# Antibody Fv variants against L-rhamnose mutarotase

Target, a bacterial L-rhamnose mutarotase: MKRYCLALDLHDNPELVAQYEHWHKPENFRPEIKQSILEAGITNMEIYRFGTRLFMIMDTDDNFSFERKAAMDAANPQVQDWENFVWQFQKPVPGAKAGEKWTLMDNIFKL

Starting Fv, numbered sequentially along each chain: VH: QVQLVQSGAEVKKPGASVKVSCKAFGYTFTDYFIHWVRQAPGQGLEWVGWIFAGPGTTNYAQKFQGRVTMTRDTSISTAYMELSRLRSDDTAVYYCARQGYGEPGGYIWGQGTMVTVSS VL: DIQMTQSPSSVSASVGDRVTIACRASESIFENLNWYQQRPGKAPQLLIYATKLRASGVPSRFSGSGSGTDFTLTINSLQPEDFATYYCQQTLRMPYTFGGGTKLEIK

Folding the sequences together gives this model.
Amino acid sequence: MKRYCLALDLHDNPELVAQYEHWHKPENFRPEIKQSILEAGITNMEIYRFGTRLFMIMDTDDNFSFERKAAMDAANPQVQDWENFVWQFQKPVPGAKAGEKWTLMDNIFKL
Amino acid sequence: QVQLVQSGAEVKKPGASVKVSCKAFGYTFTDYFIHWVRQAPGQGLEWVGWIFAGPGTTNYAQKFQGRVTMTRDTSISTAYMELSRLRSDDTAVYYCARQGYGEPGGYIWGQGTMVTVSS
Amino acid sequence: DIQMTQSPSSVSASVGDRVTIACRASESIFENLNWYQQRPGKAPQLLIYATKLRASGVPSRFSGSGSGTDFTLTINSLQPEDFATYYCQQTLRMPYTFGGGTKLEIK
């Protein structure tokens, strides 16, 4: 089991922040997106918000790779539609590389 | 400022192909979807499809599957839409639009490219 | 596909009038609706996104409201530059369909 932590920002508009959270409630989350996440080998995913900063914790099985997930997502129109939809709420964190959405964080300490 | 500049008007015969270009300015091209929308003379707006400029992935409205190809060249921040096997009812203004995220959350449109298909 | 139905298809009005344009979705799109203004010979321009948020530079006489399946664009105190065609668009999922348009004409 592996763990990854990623950062992303939201636009500073309370209405857009509220809508982003609405779409991540279990009853509103698109079932085909949940399925794509599980099929990629992600066993747990949590997103936290503080102000306009998002923090994602992602636990994966041993078959997961970012390359494999990227290939699966590129071939899945429902994932691409979701990515287009949620970009209205999201923006890259400062210092993110061009074309990067969720930015992988460094693990700087483990007890 | 965000701006999309499209190629000039085209006149084509039925059965030919047309390729419209859309050059982007003022933002990180690879971070955004480019949508294509057309408007026949005197008619409403019809969504054709999108390309995600970074990975180059595409999705097309069912009506255009098999006839439309959307591509891009990230080195010159330019998107393309090619429509093949043209018919007279493909006569329209073709717009590219960047999907806005956050503010503004809707389309930012190119100026349009008139494509005329006549025998 | 989500069908978007606009009404009326055209409306005649005078400068200073209050005009209301309706847009109906065939299923709930929640608040995922945009409005565009198109003047003759020009590209469309964004007026309203996310049902009620005005794009930058759009006058406050333009307002949007609604939720679910029923949406309204209201223009208070119509100005000469407002005579154009107006389109709604659902932004929930592809294909991102437009309403048929409402042409606003001077009386």
């Amino acid at each position: 089991m592996k763990r990854y932590c990623l950062a992303l920002d939201l636009h500073d508009n309370p209405e857009l922040v509220a809508q982003y959270e609405h779409w991540h409630k279990p009853e509103n989350f698109r079932p085909e997106i949940k399925q794509s996440i599980l099929e990629a080998g992600i066993t747990n995913m949590e997103i936290y918000r503080f102000g306009t900063r998002l923090f994602m914790i992602m636990d994966t099985d041993d078959n997961f790779s970012f390359e494999r997930k990227a290939a699966m997502d590129a071939a899945n129109p429902q994932v691409q539609d979701w990515e287009n939809f949620v970009w209205q709420f999201q923006k890259p964190v400062p210092g993110a590389k061009a074309g990067e959405k969720w930015t992988l964080m460094d693990n700087i300490f483990k007890l | 400022q965000v701006q999309l500049v499209q190629s000039g008007a085209e006149v084509k015969k039925p059965g030919a192909s047309v390729k419209v270009s859309c050059k982007a300015f003022g933002y990180t091209f690879t971070d955004y979807f480019i949508h294509w929308v057309r408007q026949a003379p005197g008619q409403g707006l019809e969504w054709v499809g999108w390309i995600f400029a970074g990975p180059g992935t595409t999705n097309y409205a069912q009506k255009f599957q098999g006839r439309v190809t959307m591509t891009r060249d990230t080195s010159i921040s330019t998107a393309y839409m090619e429509l093949s096997r043209l018919r007279s009812d493909d006569t329209a203004v073709y717009y590219c639009a960047r999907q806005g995220y956050g503010e503004p959350g809707g389309y930012i449109w190119g100026q349009g490219t008139m494509v005329t298909v006549s025998s | 596909d989500i069908q978007m139905t606009q009404s009326p298809s055209s409306v005649s009005a005078s400068v200073g009038d209050r005009v209301t344009i309706a847009c109906r979705a065939s299923e709930s799109i929640f608040e995922n609706l945009n409005w565009y203004q198109q003047r003759p010979g020009k590209a469309p321009q964004l007026l309203i996104y996310a049902t009620k948020l005005r794009a930058s530079g759009v006058p406050s006489r333009f307002s949007g409201s609604g939720s679910g399946t029923d949406f309204t664009l209201t223009i208070n105190s119509l100005q000469p530059e407002d005579f154009a065609t107006y389109y709604c668009q659902q932004t929930l999922r592809m294909p991102y369909t437009f309403g048929g348009g409402t042409k606003l004409e001077i009386k």

All structures and binding effects here are computed predictions, not measurements.

## CDR-L3 and the heavy-chain loops

As a result of light T91→S and light Y96→A, predicted affinity increases over the starting design. Light S91, like the threonine, only grazes target F85, and it also brushes Q88. Alanine gives up the tyrosine's hydrogen bonds to target D81 and N84, but its CDR-L3 neighbors gain contacts: light R93 lies against target R30 and forms a salt bridge with E32, while light M94 meets target N84. This variant becomes the current lead.

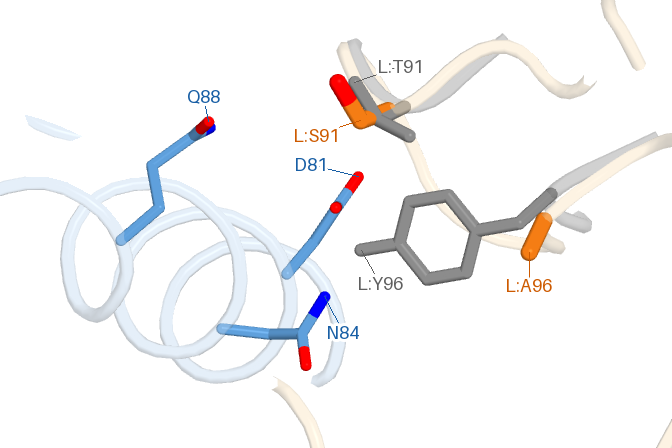
Light Y96→A and T91→S near target D81, N84 and Q88, with old side chains in gray, new ones in orange and target residues in blue. In every panel, a dashed line is a polar contact in that particular model; the text counts only contacts that most of the models share.

Heavy P55→V with the reversion light S91→T renders the binder stickier toward the target in the prediction. Neither residue at heavy 55 makes a lasting contact in this comparison, and light T91 only skims target F85, so direct contacts do not explain the gain. Elsewhere in CDR-H2, heavy W50 now rests on target N84, heavy F52 on target G99, and heavy T57 hydrogen-bonds to target Q80. Both mutations are carried forward.

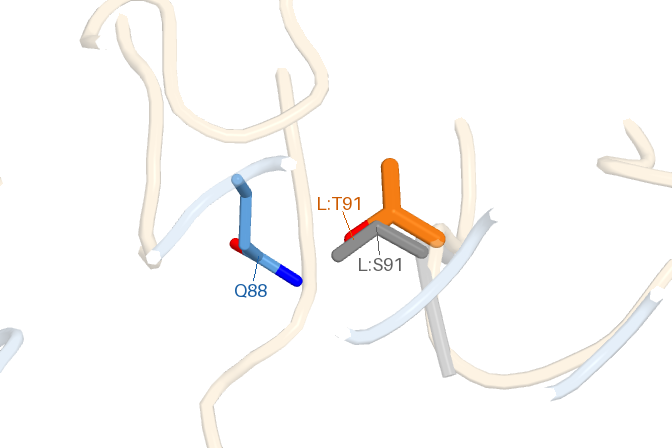
Light S91→T beside target Q88.

For this binder, heavy G102→L with heavy P104→N is predicted to hinder binding. The glycine's backbone hydrogen bond to target H11 gives way to leucine packing, and the proline's faint touch on target L16 disappears. The pose shifts, costing heavy D31 and F33 their contacts with target W87. Glycine and proline both strongly influence backbone shape, so either replacement may distort CDR-H3. The current lead stays.

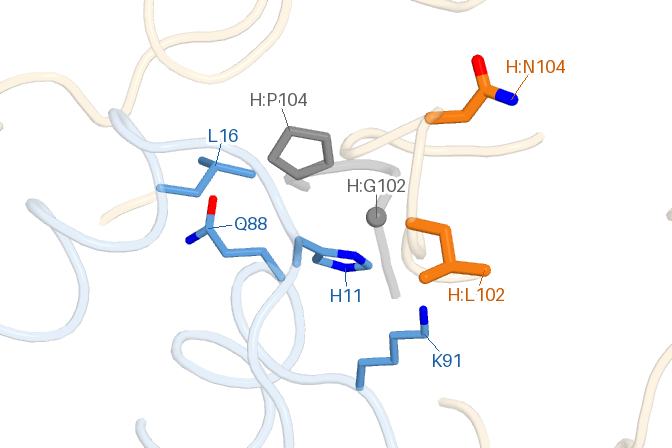
Heavy G102→L and P104→N with target H11, L16, Q88 and K91.

Relative to the current lead, heavy F52→H with light L92→F is predicted to strongly disfavor complex formation. In the lead, heavy F52 touches target G99, while light L92 nestles against target W23 and F85 and hydrogen-bonds through its backbone to target R30. The variant cannot be placed reliably on the target and is dropped, with neither mutation identifiable as the cause.

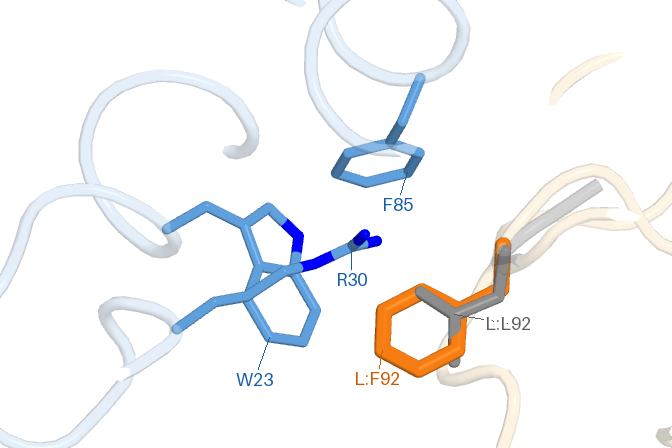
Light L92→F with target W23, R30 and F85.

As a result of restoring tyrosine through light A96→Y, computed affinity decreases. The hydrogen bonds to target D81 and N84 return, but light R93 loses its packing against target R30 and its salt bridge to E32. This variant isolates light 96 and suggests that a small side chain lets CDR-L3 settle in a way worth more than the tyrosine's own bonds. Alanine is retained.

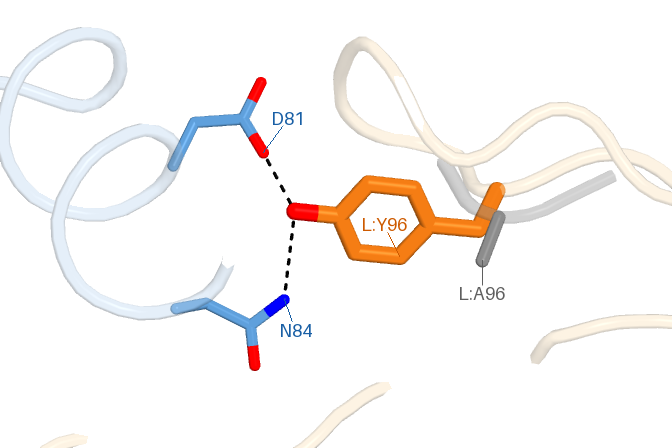
Light A96→Y facing target D81 and N84.

Light L92→R is expected to render the binder far less sticky toward the target. No dependable bound structure emerges, so only the old contacts offer a clue. Leucine presents a compact, nonpolar surface to the rings of target W23 and F85, where a long, charged arginine is probably hard to accommodate. The lead keeps leucine.

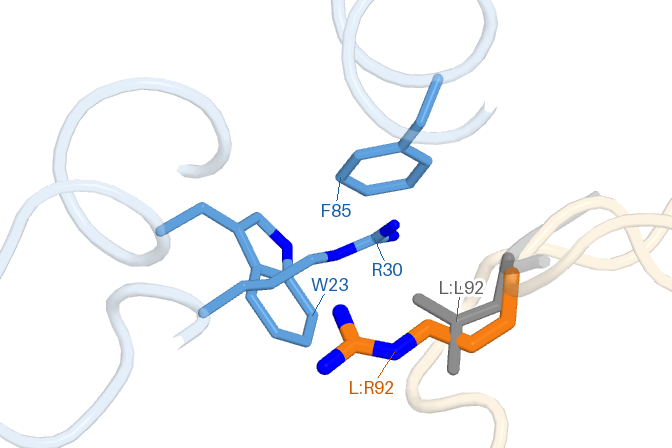
Light L92→R, laid onto the earlier design's pose, with target W23, R30 and F85.

For this binder, heavy F52→N greatly helps predicted binding. The phenylalanine lies against target loop residue G99, whereas asparagine hydrogen-bonds to Q80 on a target helix. Its neighbors rearrange: heavy F33 moves from target W87 to Q80, heavy Y32 takes up target W87, and heavy H35 bonds to target N84, although heavy T57 loses its bond to target Q80. The smaller amide may seat the heavy chain better along this helix. This variant becomes the current lead.

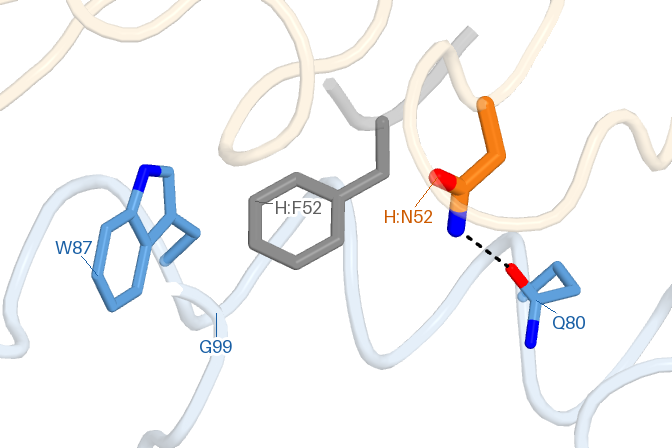
Heavy F52→N with target Q80, W87 and G99.

## CDR-L1 and the contacts around target N84 and W87

Relative to the current lead, heavy E103→L with light F30→N seems, as modelled, to sharply disfavor complex formation. The mutations remove a glutamate that hydrogen-bonds to target N13 and a ring that covers target Q19, H22 and W23. Leucine's side chain cannot hydrogen-bond, and asparagine offers little nonpolar surface, so either loss could matter. The variant yields no trustworthy pose and is set aside.

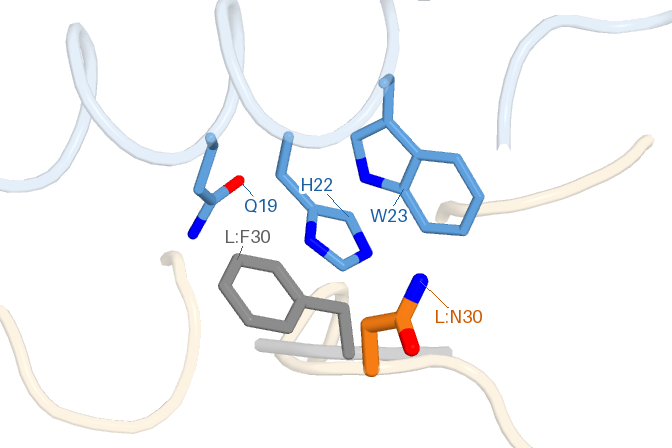
Light F30→N, superposed on the earlier design's pose, with target Q19, H22 and W23.

As a result of light E31→S and light K52→R, predicted affinity decreases. Serine removes a negative charge close to target E15, but the backbone hydrogen bond to target Q19 goes too. Arginine preserves the lysine's salt bridge to target E15, while light Y49 and L53 lose their packing against target L16 and E15, respectively. A looser fit on this helix may outweigh the relief of repulsion. Neither mutation is kept.

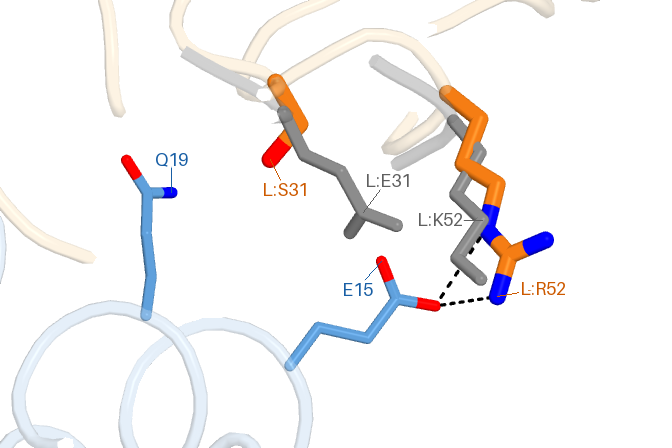
Light K52→R and E31→S beside target E15 and Q19.

Heavy Y32→N with heavy Q99→L renders the modelled binder much less sticky. Heavy 32 trades ring packing on target W87 for a hydrogen bond to it. Heavy Q99 bonds to the backbone and side chain of target N84 and leans on W87, whereas leucine merely rests against N84. CDR-H3 also loses contacts with target H11, N13 and Q88, hinting that the glutamine anchors the loop, though the mutations are not separated here. The lead is unchanged.

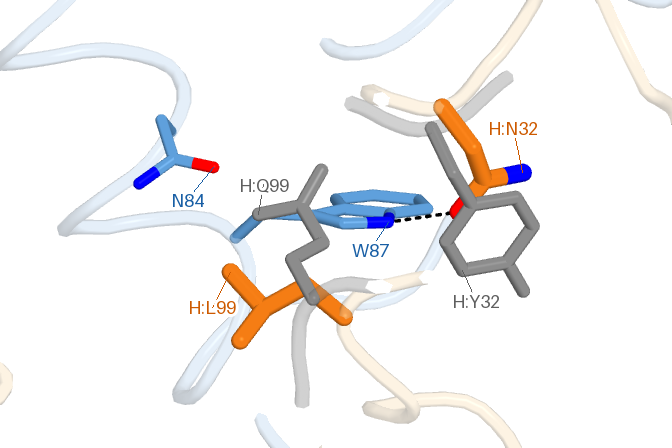
Heavy Q99→L and Y32→N with target N84 and W87.

For this binder, light N32→R severely hinders predicted binding. Asparagine hydrogen-bonds to target Q19 and W23 and sits against F85. Arginine keeps Q19 and F85, loses W23 and reaches target Q88 and F89, while the heavy chain loses contacts with target A74, W87 and N13. The long, charged side chain may gain its new partners at the expense of the overall fit. It is not adopted.

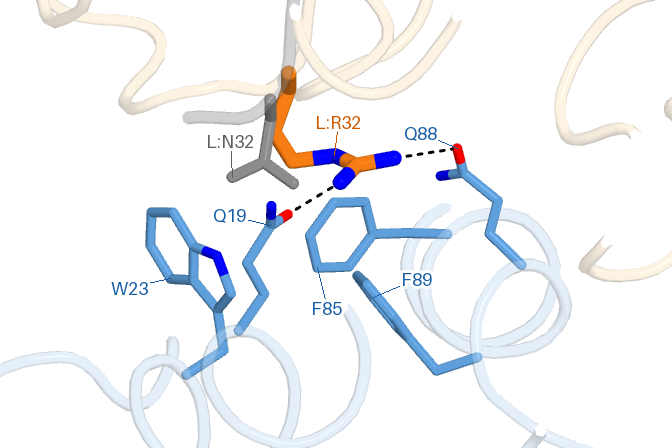
Light N32→R among target Q19, W23, F85, Q88 and F89.

Relative to the current lead, light N32→I seems to leave computed complex formation about the same. Isoleucine lies against target W23 and F85 without the asparagine's hydrogen bonds, and light E31 loses its backbone bond to target Q19. Nonpolar contact with the rings may be an adequate substitute. The lead keeps asparagine.

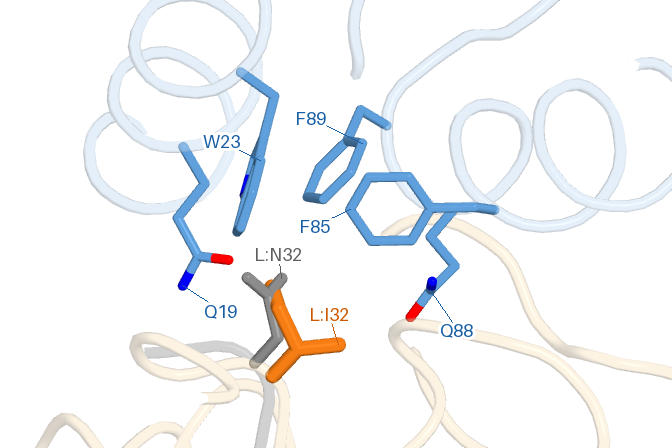
Light N32→I among target Q19, W23, F85, Q88 and F89.

As a result of heavy Q99→W, predicted affinity falls steeply. Tryptophan makes no stable contact in place of the glutamine's hold on target N84 and W87. Heavy Y101 also leaves target W87, and heavy E103 releases target N13. Like leucine, tryptophan lacks an amide that can both donate and accept hydrogen bonds, which supports an anchoring role for the glutamine. Heavy Q99 stays.

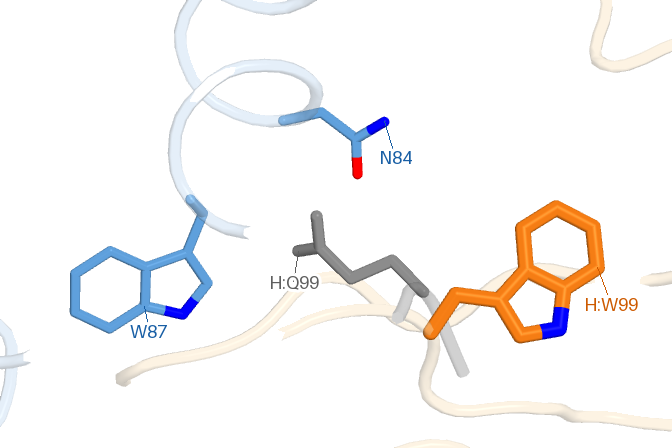
Heavy Q99→W with target N84 and W87.

Heavy F33→W is predicted to leave the binder about as sticky as before. The larger ring still covers target E83 and N84, hydrogen-bonds to Q80 and extends to W87. Meanwhile, heavy H35 and Q99 lose bonds to the side chain of target N84, and heavy Q99 comes off target W87. Gains and losses appear to cancel, and phenylalanine remains.

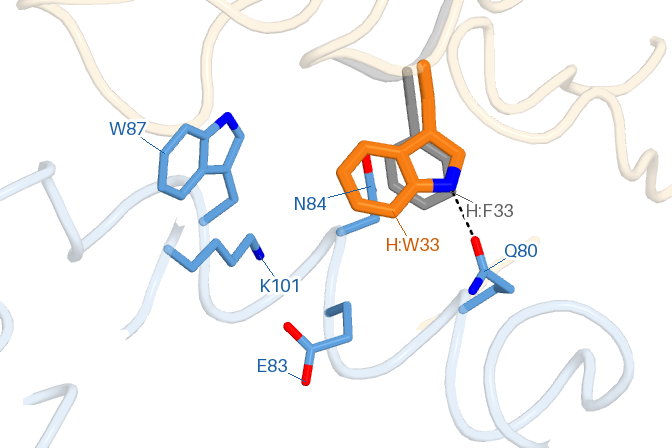
Heavy F33→W with target Q80, E83, N84, W87 and K101.

For this binder, light N32→T is essentially binding-neutral in the prediction. Threonine keeps the packing against target F85 but not the hydrogen bonds to Q19 and W23, and heavy E103 loses its bond to target N13. Alongside isoleucine and arginine, this suggests that light 32 needs a compact, uncharged side chain more than particular hydrogen bonds. The current lead stands.

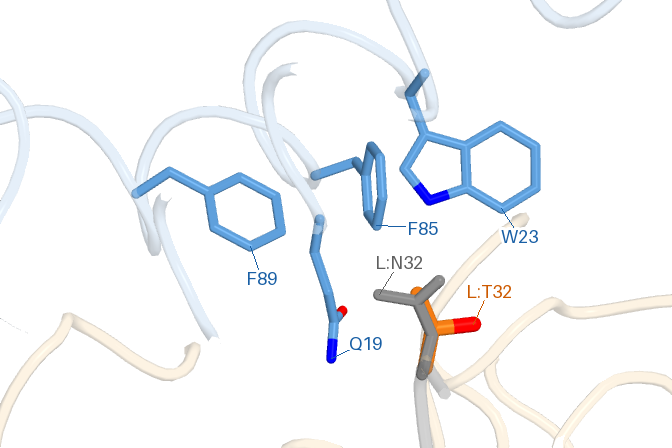
Light N32→T with target Q19, W23, F85 and F89.

## CDR-L3 and the tip of CDR-H3

Relative to the current lead, light M94→S is predicted to favor complex formation. The backbone hydrogen bond to target D81 persists, and the serine hydroxyl now bonds to that aspartate where methionine only pressed against it. Heavy W50 also gains contact with target D81, while light Y49 leaves target L16. A small hydrogen-bond donor plausibly suits the carboxylate better than a long nonpolar chain. The mutation joins the current lead.

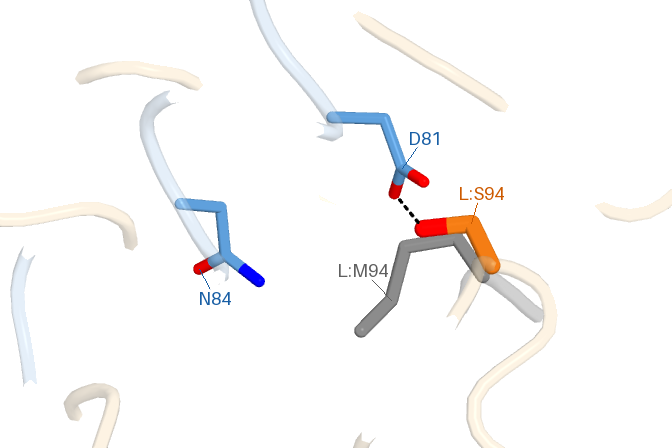
Light M94→S beside target D81 and N84.

As a result of heavy Y101→W and light R93→Q, computed affinity drops sharply. The tyrosine lies against target H11 and W87, but tryptophan finds no steady partner. Glutamine loses the arginine's salt bridge to target E32 and its packing against R30, and only brushes target D81. Heavy D31 and Q99 also lose contacts with target W87. Either mutation could be responsible, and neither is kept.

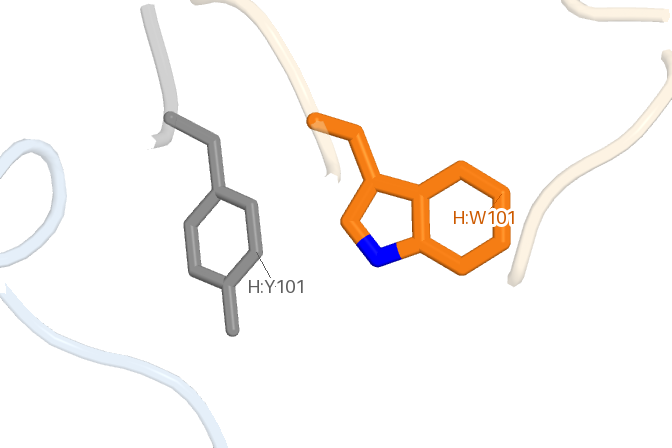
Heavy Y101→W, with the old binder laid onto the new pose and no target residue near enough to draw.

## The interface as a whole

The best design overall carries heavy F52→N and P55→V with light M94→S and Y96→A. It is predicted to bind far better than the start, with a confidently modelled interface.

Its sequence is: VH: QVQLVQSGAEVKKPGASVKVSCKAFGYTFTDYFIHWVRQAPGQGLEWVGWINAGVGTTNYAQKFQGRVTMTRDTSISTAYMELSRLRSDDTAVYYCARQGYGEPGGYIWGQGTMVTVSS VL: DIQMTQSPSSVSASVGDRVTIACRASESIFENLNWYQQRPGKAPQLLIYATKLRASGVPSRFSGSGSGTDFTLTINSLQPEDFATYYCQQTLRSPATFGGGTKLEIK

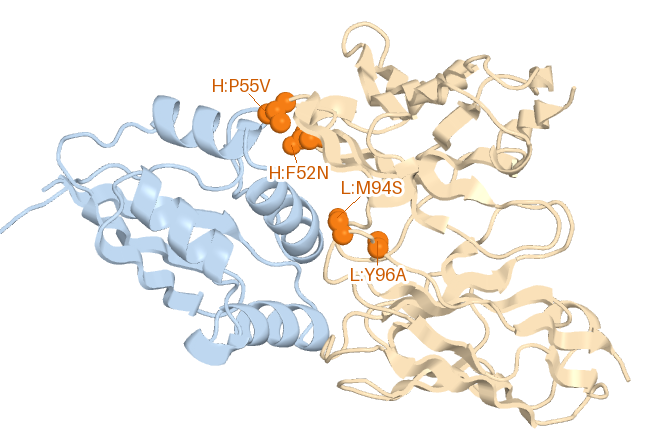
The whole final complex, with the target in pale blue, the binder in pale orange and side chains that differ from the start as orange spheres.

Along the target helix bearing Q80, D81 and N84, the predictions favor modestly sized polar side chains: asparagine at heavy 52, serine at light 94 and glutamine at heavy 99. They also prefer alanine to tyrosine at light 96. Aromatic residues at heavy 32, 33 and 101 supply packing from target Q80 to W87, with phenylalanine or tryptophan acceptable at heavy 33.

Around target W23 and F85, the favored designs have leucine at light 92, a ring at light 30 and a compact, uncharged residue at light 32. They pair light K52 with target E15 and light R93 with target E32, and keep heavy G102, E103 and P104 in CDR-H3. Support for these charged and loop residues, as for light F30 and heavy Y32 and Y101, comes from paired mutations and is less certain.

The predictions argue against arginine at light 32 or 92 and against hydrophobic replacements for heavy Q99. They also favor judging a side chain by what happens to its neighbors, since a larger residue can add contacts of its own while loosening the rest of the interface.